Designing a minibinder against a DUF4286 domain-containing protein

The target was a DUF4286 domain-containing protein from an Acidobacteriota bacterium.

Target sequence: MLVYEVTVCLQYADEEAFRGFMTEAHIPDIVATGCFDQVSFQRLGEKHFRTQYQALHQEDLDRYLTQHAPQFREDFLKHFPGETEVERQVWTIEQSWS

Starting binder sequence: GIEVIPKGKSKDLTEGVLLFYFFLNYDGKEYFVEAFRAIEPDEDGEHEYSFEFADEELLSEEVIEEAEELIEEQVEEELN

Predicted starting complex, target first:
Amino acid sequence: MLVYEVTVCLQYADEEAFRGFMTEAHIPDIVATGCFDQVSFQRLGEKHFRTQYQALHQEDLDRYLTQHAPQFREDFLKHFPGETEVERQVWTIEQSWS
Amino acid sequence: GIEVIPKGKSKDLTEGVLLFYFFLNYDGKEYFVEAFRAIEPDEDGEHEYSFEFADEELLSEEVIEEAEELIEEQVEEELN
Repeated sequence: MLVYEVTVCLQYADEEAFRGFMTEAHIPDIVATGCFDQVSFQRLGEKHFRTQYQALHQEDLDRYLTQHAPQFREDFLKHFPGETEVERQVWTIEQSWS
Repeated sequence: GIEVIPKGKSKDLTEGVLLFYFFLNYDGKEYFVEAFRAIEPDEDGEHEYSFEFADEELLSEEVIEEAEELIEEQVEEELN
């Protein structure tokens, strides 16, 4: 089980416009790919957001990254050209408790 | 002619690359380009680049090579 983590710091983007785009279009469309079983959108403070996309298997994450991610990145950049700083990383879940 | 327009950047800590995003304007059409620059230099102190072009099959090798060269120049200038 893996978590694909994308952190976004807003430089020039309007925070309300970003939040609206992420919650109403971008993230829902990513969820619709069926590659992830859980997604959360989080805020650290002003202009600092994180989305964590949980994939059950490496194959699901690989499918997202090869078949879907470039188009979603292109769409994001058309909405916020040069207005954000982004970091990405992948976590492997070693163990979970519930 | 060929024009490359920067559109953003990101860092991928898992792949160990900086990503730079460009749109290539060529022959009336826009192509999304992702440039991947290794964060760690190689043995010669050079940072390896690789590229992904949307709709690459519509572009000649000459156009691709020219775009890559222009993008590398712009990225190195920004990081300088």

All structures here were computed, and every effect on binding is a prediction drawn from them, not a measurement.

The first variant combined K11->E, T14->L and F23->K in the binder, and was expected to hurt binding greatly relative to the starting design. Originally, K11 in the first strand formed a salt bridge with target E87 and backbone hydrogen bonds with target V86 and R88. T14, in the following loop, lay against target V90 and hydrogen-bonded to its backbone, while F23 in the second strand rested on target E74 and K78. The variant could not be placed reliably on the target. A glutamate facing E87 may have been repelled, and a lysine would replace an aromatic surface poorly, but no single mutation could be blamed. The starting design remained the current lead.

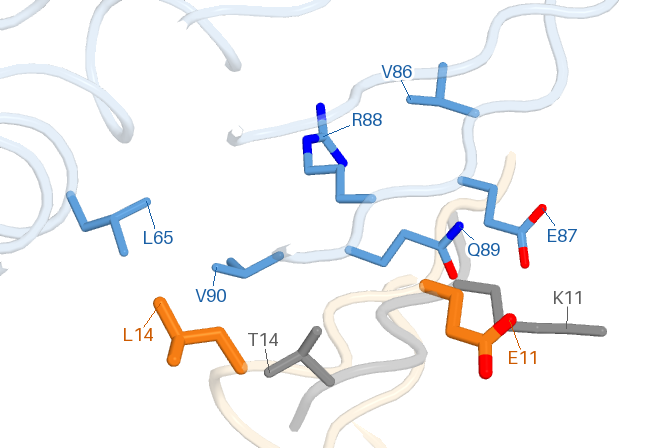
T14->L and K11->E are shown near target L65, V86, E87, R88, Q89 and V90, with old side chains in gray, new ones in orange and target residues in blue. The close-ups each come from a single predicted structure, whose polar contacts are dashed; the text goes by what most predictions agree on, which may be fewer bonds.

D12->I, in the binder's first strand, was expected to hurt. The aspartate had only grazed target R88, yet with isoleucine the model found no dependable binding arrangement. So light a contact explained little, although a negative charge near the arginine may have been useful. The mutation was dropped.

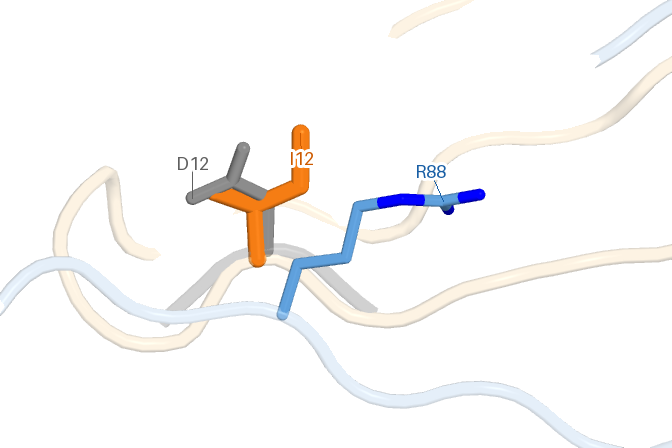
Binder mutation D12->I is shown beside target R88.

In the third strand, E30->R was also predicted to hurt binding. Binder E30 had formed a salt bridge with target K78, and the variant's position on the target was uncertain. Reversing the charge probably set two positive side chains against each other, and E30 was retained.

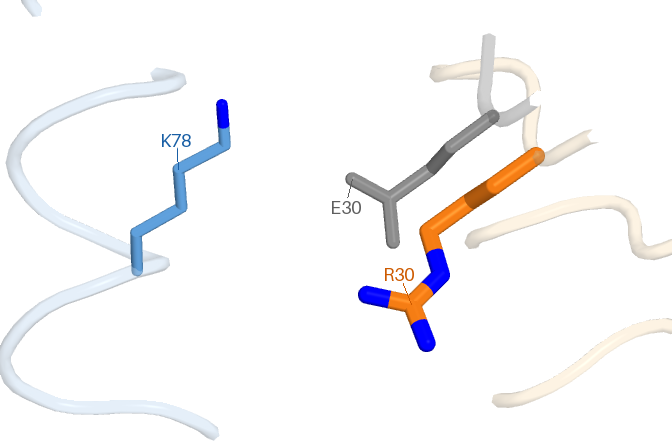
Binder mutation E30->R is shown with target K78.

The next variant carried L13->K, in the loop after the first strand, and was expected to help. The leucine had made a backbone hydrogen bond with target R88 and leaned against target Q89. Lysine preserved both interactions and added a hydrogen bond to Q89. Its long hydrocarbon stem could plausibly pack as leucine had, while its amino group suited the polar glutamine. This variant became the current lead.

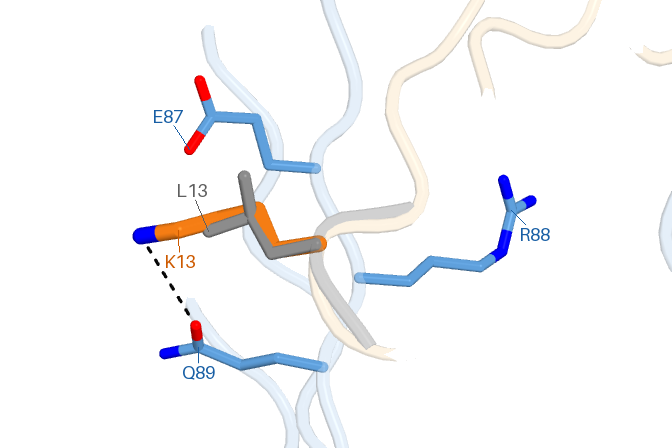
Binder mutation L13->K is shown alongside target E87, R88 and Q89.

F36->Y, in the third strand, left predicted binding about the same. Binder F36 had no persistent contact with the target, and the tyrosine only brushed target R73. Elsewhere, binder K11 regained packing against target E87, without evident benefit. The added hydroxyl seemed too peripheral to matter and was not kept.

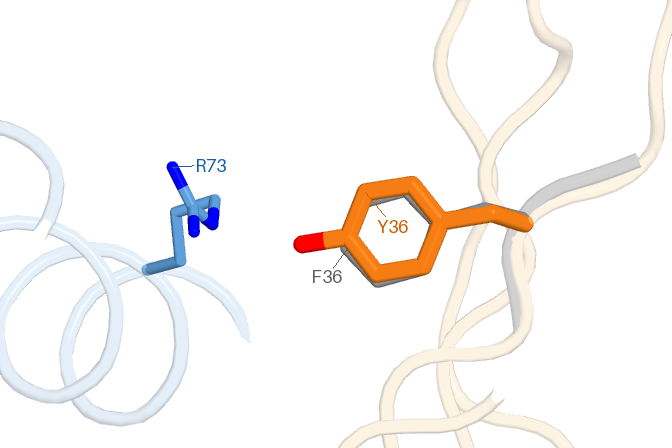
Binder mutation F36->Y is shown near target R73.

A large loss of binding was expected from K13->A. In the current lead, this loop lysine packed against and hydrogen-bonded to target Q89, and its backbone paired with target R88. With alanine, no convincing complex emerged. Since alanine can make the same backbone bond, and both leucine and lysine had fared better, the position apparently needed a side chain long enough to lie across the target strand. K13 stayed.

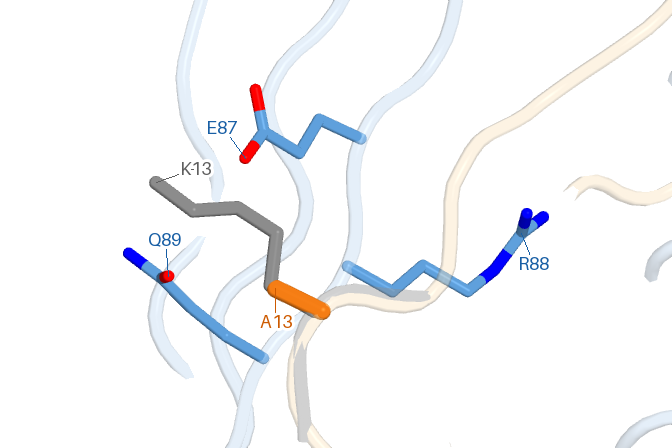
Binder mutation K13->A is shown with target E87, R88 and Q89.

S10->A, E15->L and E52->N were introduced together, and the combination was expected to help. In the binder's first strand, A10 kept the serine's packing against target V86 but gave up its hydrogen bond to target R88. Loop position 15 made no lasting target contact before or after, and position 52 in the fourth strand went from no regular contact to a faint one with target P70. These contacts did not explain the gain, and no mutation could be credited alone. All three passed into the current lead.

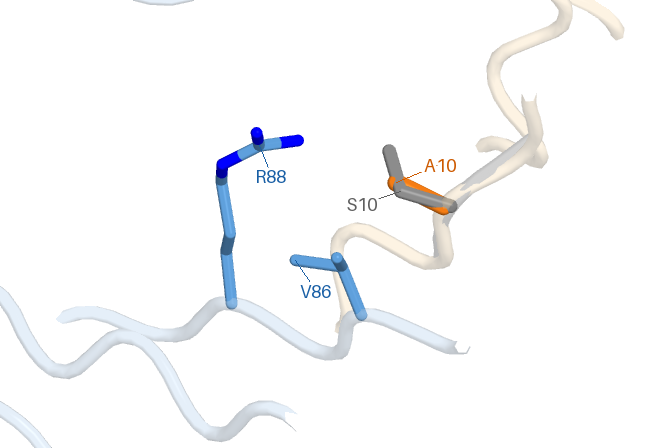
Binder mutation S10->A is shown next to target V86 and R88.

The loop mutation A54->S was expected neither to help nor to hurt. Neither alanine nor serine engaged the target consistently, so the new hydroxyl presumably had no partner across the interface. The current lead was unchanged.

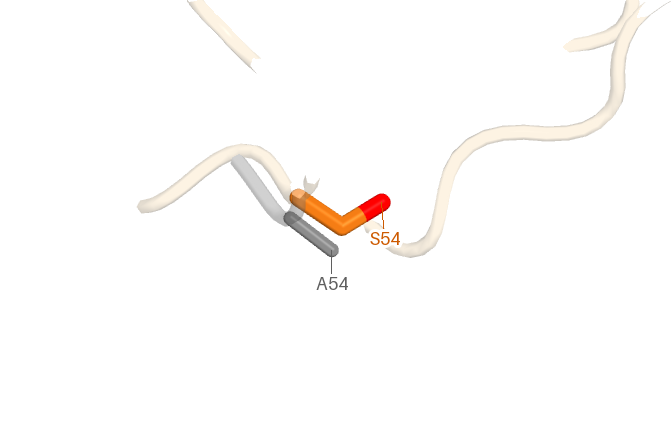
Binder mutation A54->S is shown, with no target residue close enough to be drawn.

With D12->W in the first strand, predicted binding fell sharply. Where the aspartate had just reached target R88, the tryptophan packed against target Y4, L65 and R88, so more contact did not mean a better design. Isoleucine had also been unfavorable here, suggesting that the site preferred a small or negatively charged residue to a bulky hydrophobic one. The binder kept D12.

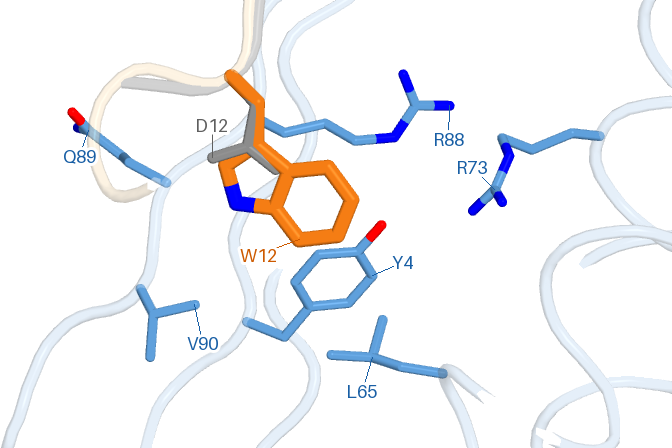
Binder mutation D12->W is shown among target Y4, L65, R73, R88, Q89 and V90.

K7->V, earlier in the same strand, was expected to help. The lysine had been linked to the target through a backbone hydrogen bond with G82. Valine kept that bond and added packing against target L77, while binder K13 came to rest against target E87. A branched hydrophobic side chain suits both a strand conformation and a neighboring leucine, and either property might have contributed. The variant became the current lead.

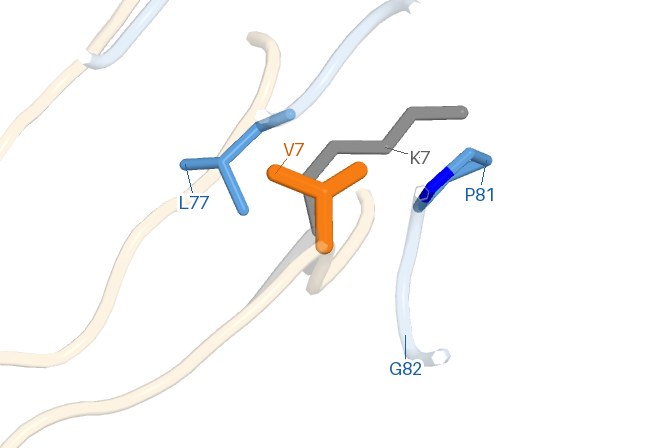
Binder mutation K7->V is shown with target L77, P81 and G82.

Little change in binding was predicted for K9->R, also in the first strand. Both lysine and arginine made only glancing contact with target V86. The exchange preserved the positive charge and apparently found no new partner, and it was not carried forward.

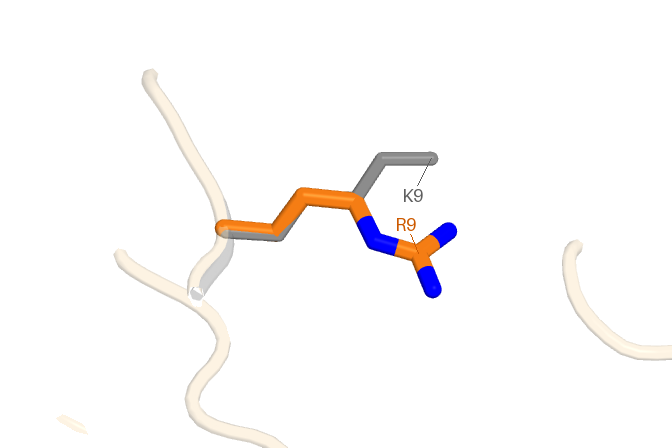
Binder mutation K9->R is shown, with no target residue near enough to appear.

The third-strand mutation E30->D was expected to make essentially no difference. In the current lead, binder E30 now only skimmed target K78, and the shorter aspartate had no regular target contact. Read alongside E30->R, this suggested that a salt bridge here was dispensable, whereas a positive charge near K78 was unwelcome. The glutamate remained.

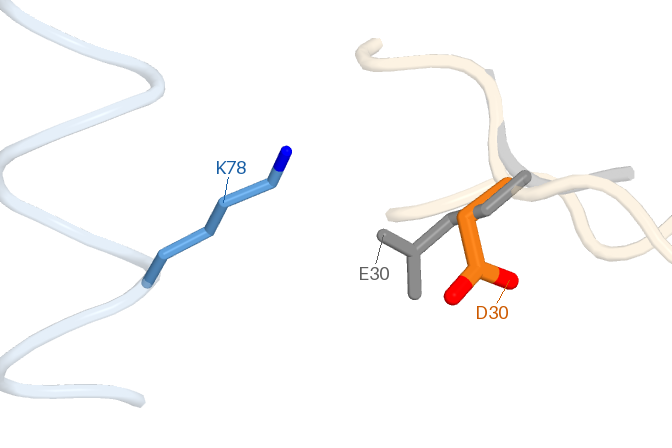
Binder mutation E30->D is shown beside target K78.

Another variant combined K9->Y, A10->R and F23->L, and was expected to hurt severely. In the binder's first strand, K9 had lightly touched target V86 and A10 had packed against it, while F23 in the second strand covered target E74 and K78. The modeled complex was too uncertain for new contacts to be assigned. Arginine may have been too large for a site that had accepted serine and alanine, or the F23 ring may have been missed, but the effects could not be separated. None of the mutations was kept.

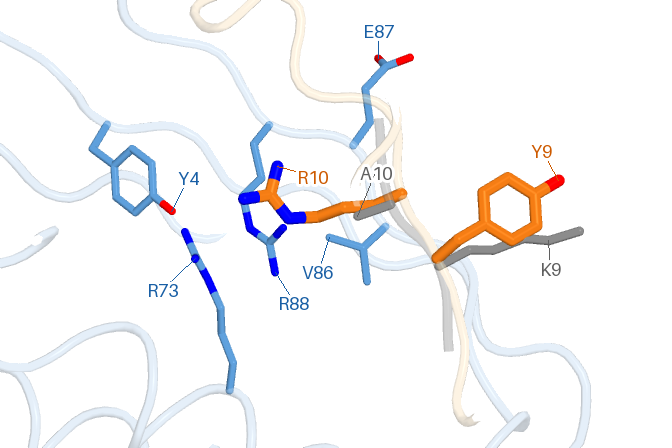
A10->R and K9->Y are shown with the variant laid onto the earlier design's pose, near target Y4, R73, V86, E87 and R88.

L19->A, in the second strand, was predicted to help. The leucine had made marginal contact with target R88, and the alanine made none that persisted. Elsewhere, binder V7 gained packing against target P81. Removing bulk may have let the binder settle differently against the target, although the local contacts did not establish a cause. This variant became the current lead.

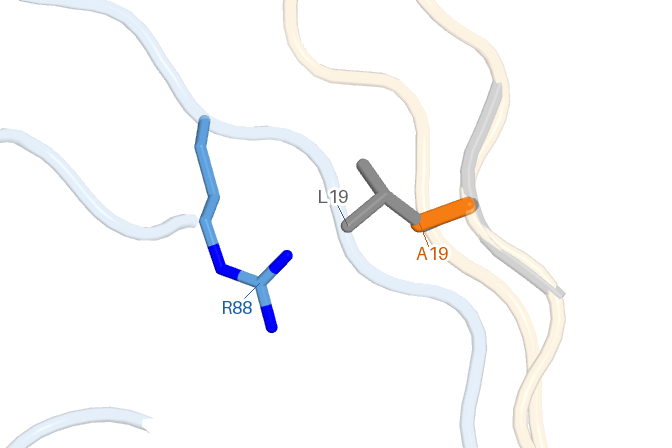
Binder mutation L19->A is shown near target R88.

For the loop mutation K13->Y, expected binding was about level with the current lead. By this stage the lysine formed a salt bridge with target E87, besides packing against target Q89 and pairing with the backbone of target R88. Tyrosine kept the Q89 and R88 interactions and replaced the salt bridge with a hydrogen bond and packing against E87. A positive charge therefore seemed unnecessary. Reach combined with a polar tip would account for lysine and tyrosine doing similarly, leucine less well and alanine poorly. K13 was retained.

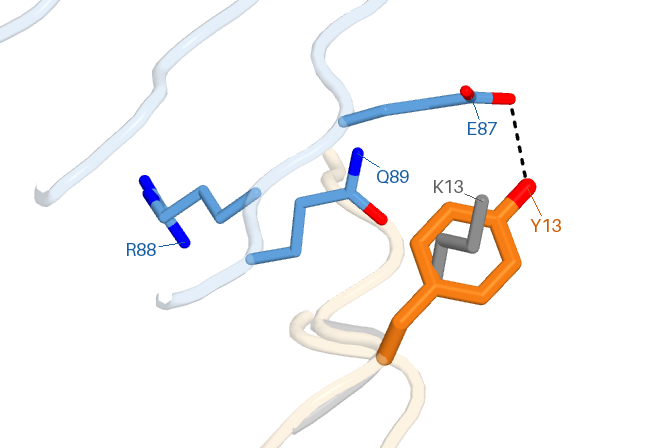
Binder mutation K13->Y is shown alongside target E87, R88 and Q89.

F32->L, in the third strand, was expected to hurt greatly. The phenylalanine had spanned R73, E74 and L77 on the target helix, whereas leucine reached only E74. Its neighbors changed too: binder F23 exchanged contact with target E74 for L77, and binder E34 lost its packing against target P70. The broad ring probably both covered the helix and held the surrounding sheet in position. The mutation was discarded.

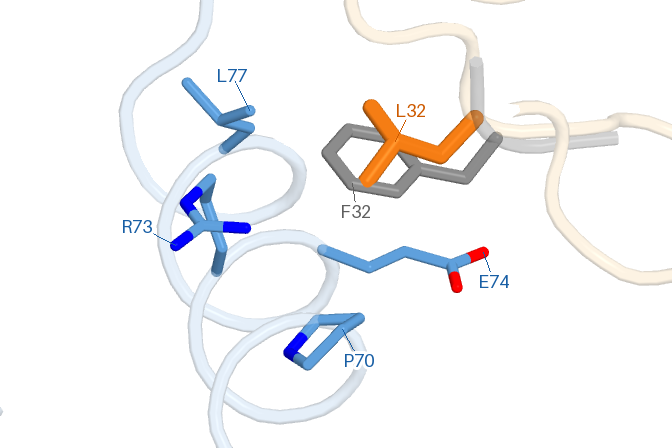
Binder mutation F32->L is shown with target P70, R73, E74 and L77.

In the second strand, Y21->L was predicted to hurt. The tyrosine had lain against target R73 and L77 and hydrogen-bonded to target R88, linking the target's helix and strand. Leucine kept only the L77 contact, and binder E34 again lost its packing against target P70. The loss could have reflected the missing ring, the missing hydroxyl or both. Y21 stayed.

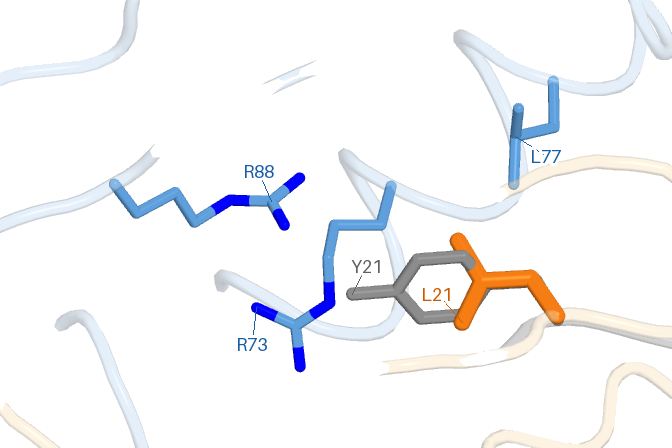
Binder mutation Y21->L is shown with target R73, L77 and R88.

The best design overall was the one established by L19->A, carrying K7->V, S10->A, L13->K, E15->L, L19->A and E52->N. It was predicted to bind far better than the starting design, and its interface was modeled with confidence.

Final binder sequence: GIEVIPVGKAKDKTLGVLAFYFFLNYDGKEYFVEAFRAIEPDEDGEHEYSFNFADEELLSEEVIEEAEELIEEQVEEELN

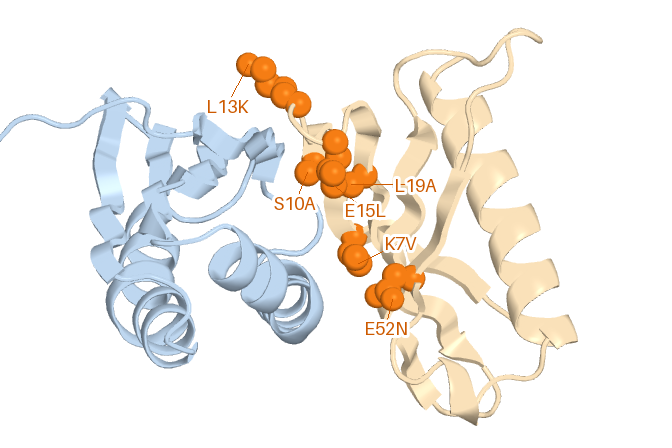
The whole final complex is shown with the target in pale blue, the binder in pale orange and the side chains that differ from the start as orange spheres.

Taken together, the predictions favored a binder that paired with the target's V86 to V90 strand while covering the nearby helix. Along the strand, binder K11 and K13 supplied backbone hydrogen bonds, A10 lay against target V86, and T14 held target V90. Binder position 13 did best with a long, polar-tipped side chain, lysine or tyrosine, able to reach target E87 and Q89. At binder position 7, valine was favored over lysine, adding hydrophobic contact with target L77 and P81 to a backbone bond with target G82.

Against the helix, the predictions favored aromatic rings over leucine at binder Y21 and especially F32. Binder F23 covered target E74 and K78, and binder E34 formed a salt bridge with target R73, though neither was tested alone. Binder position 19 was better as alanine than as leucine, and small residues were accommodated at position 10. The binder changes to avoid, according to the models, were trimming position 13 to alanine, putting a bulky hydrophobic residue in place of D12, placing a positive charge at position 30 opposite target K78, and giving up the rings at positions 21 and 32.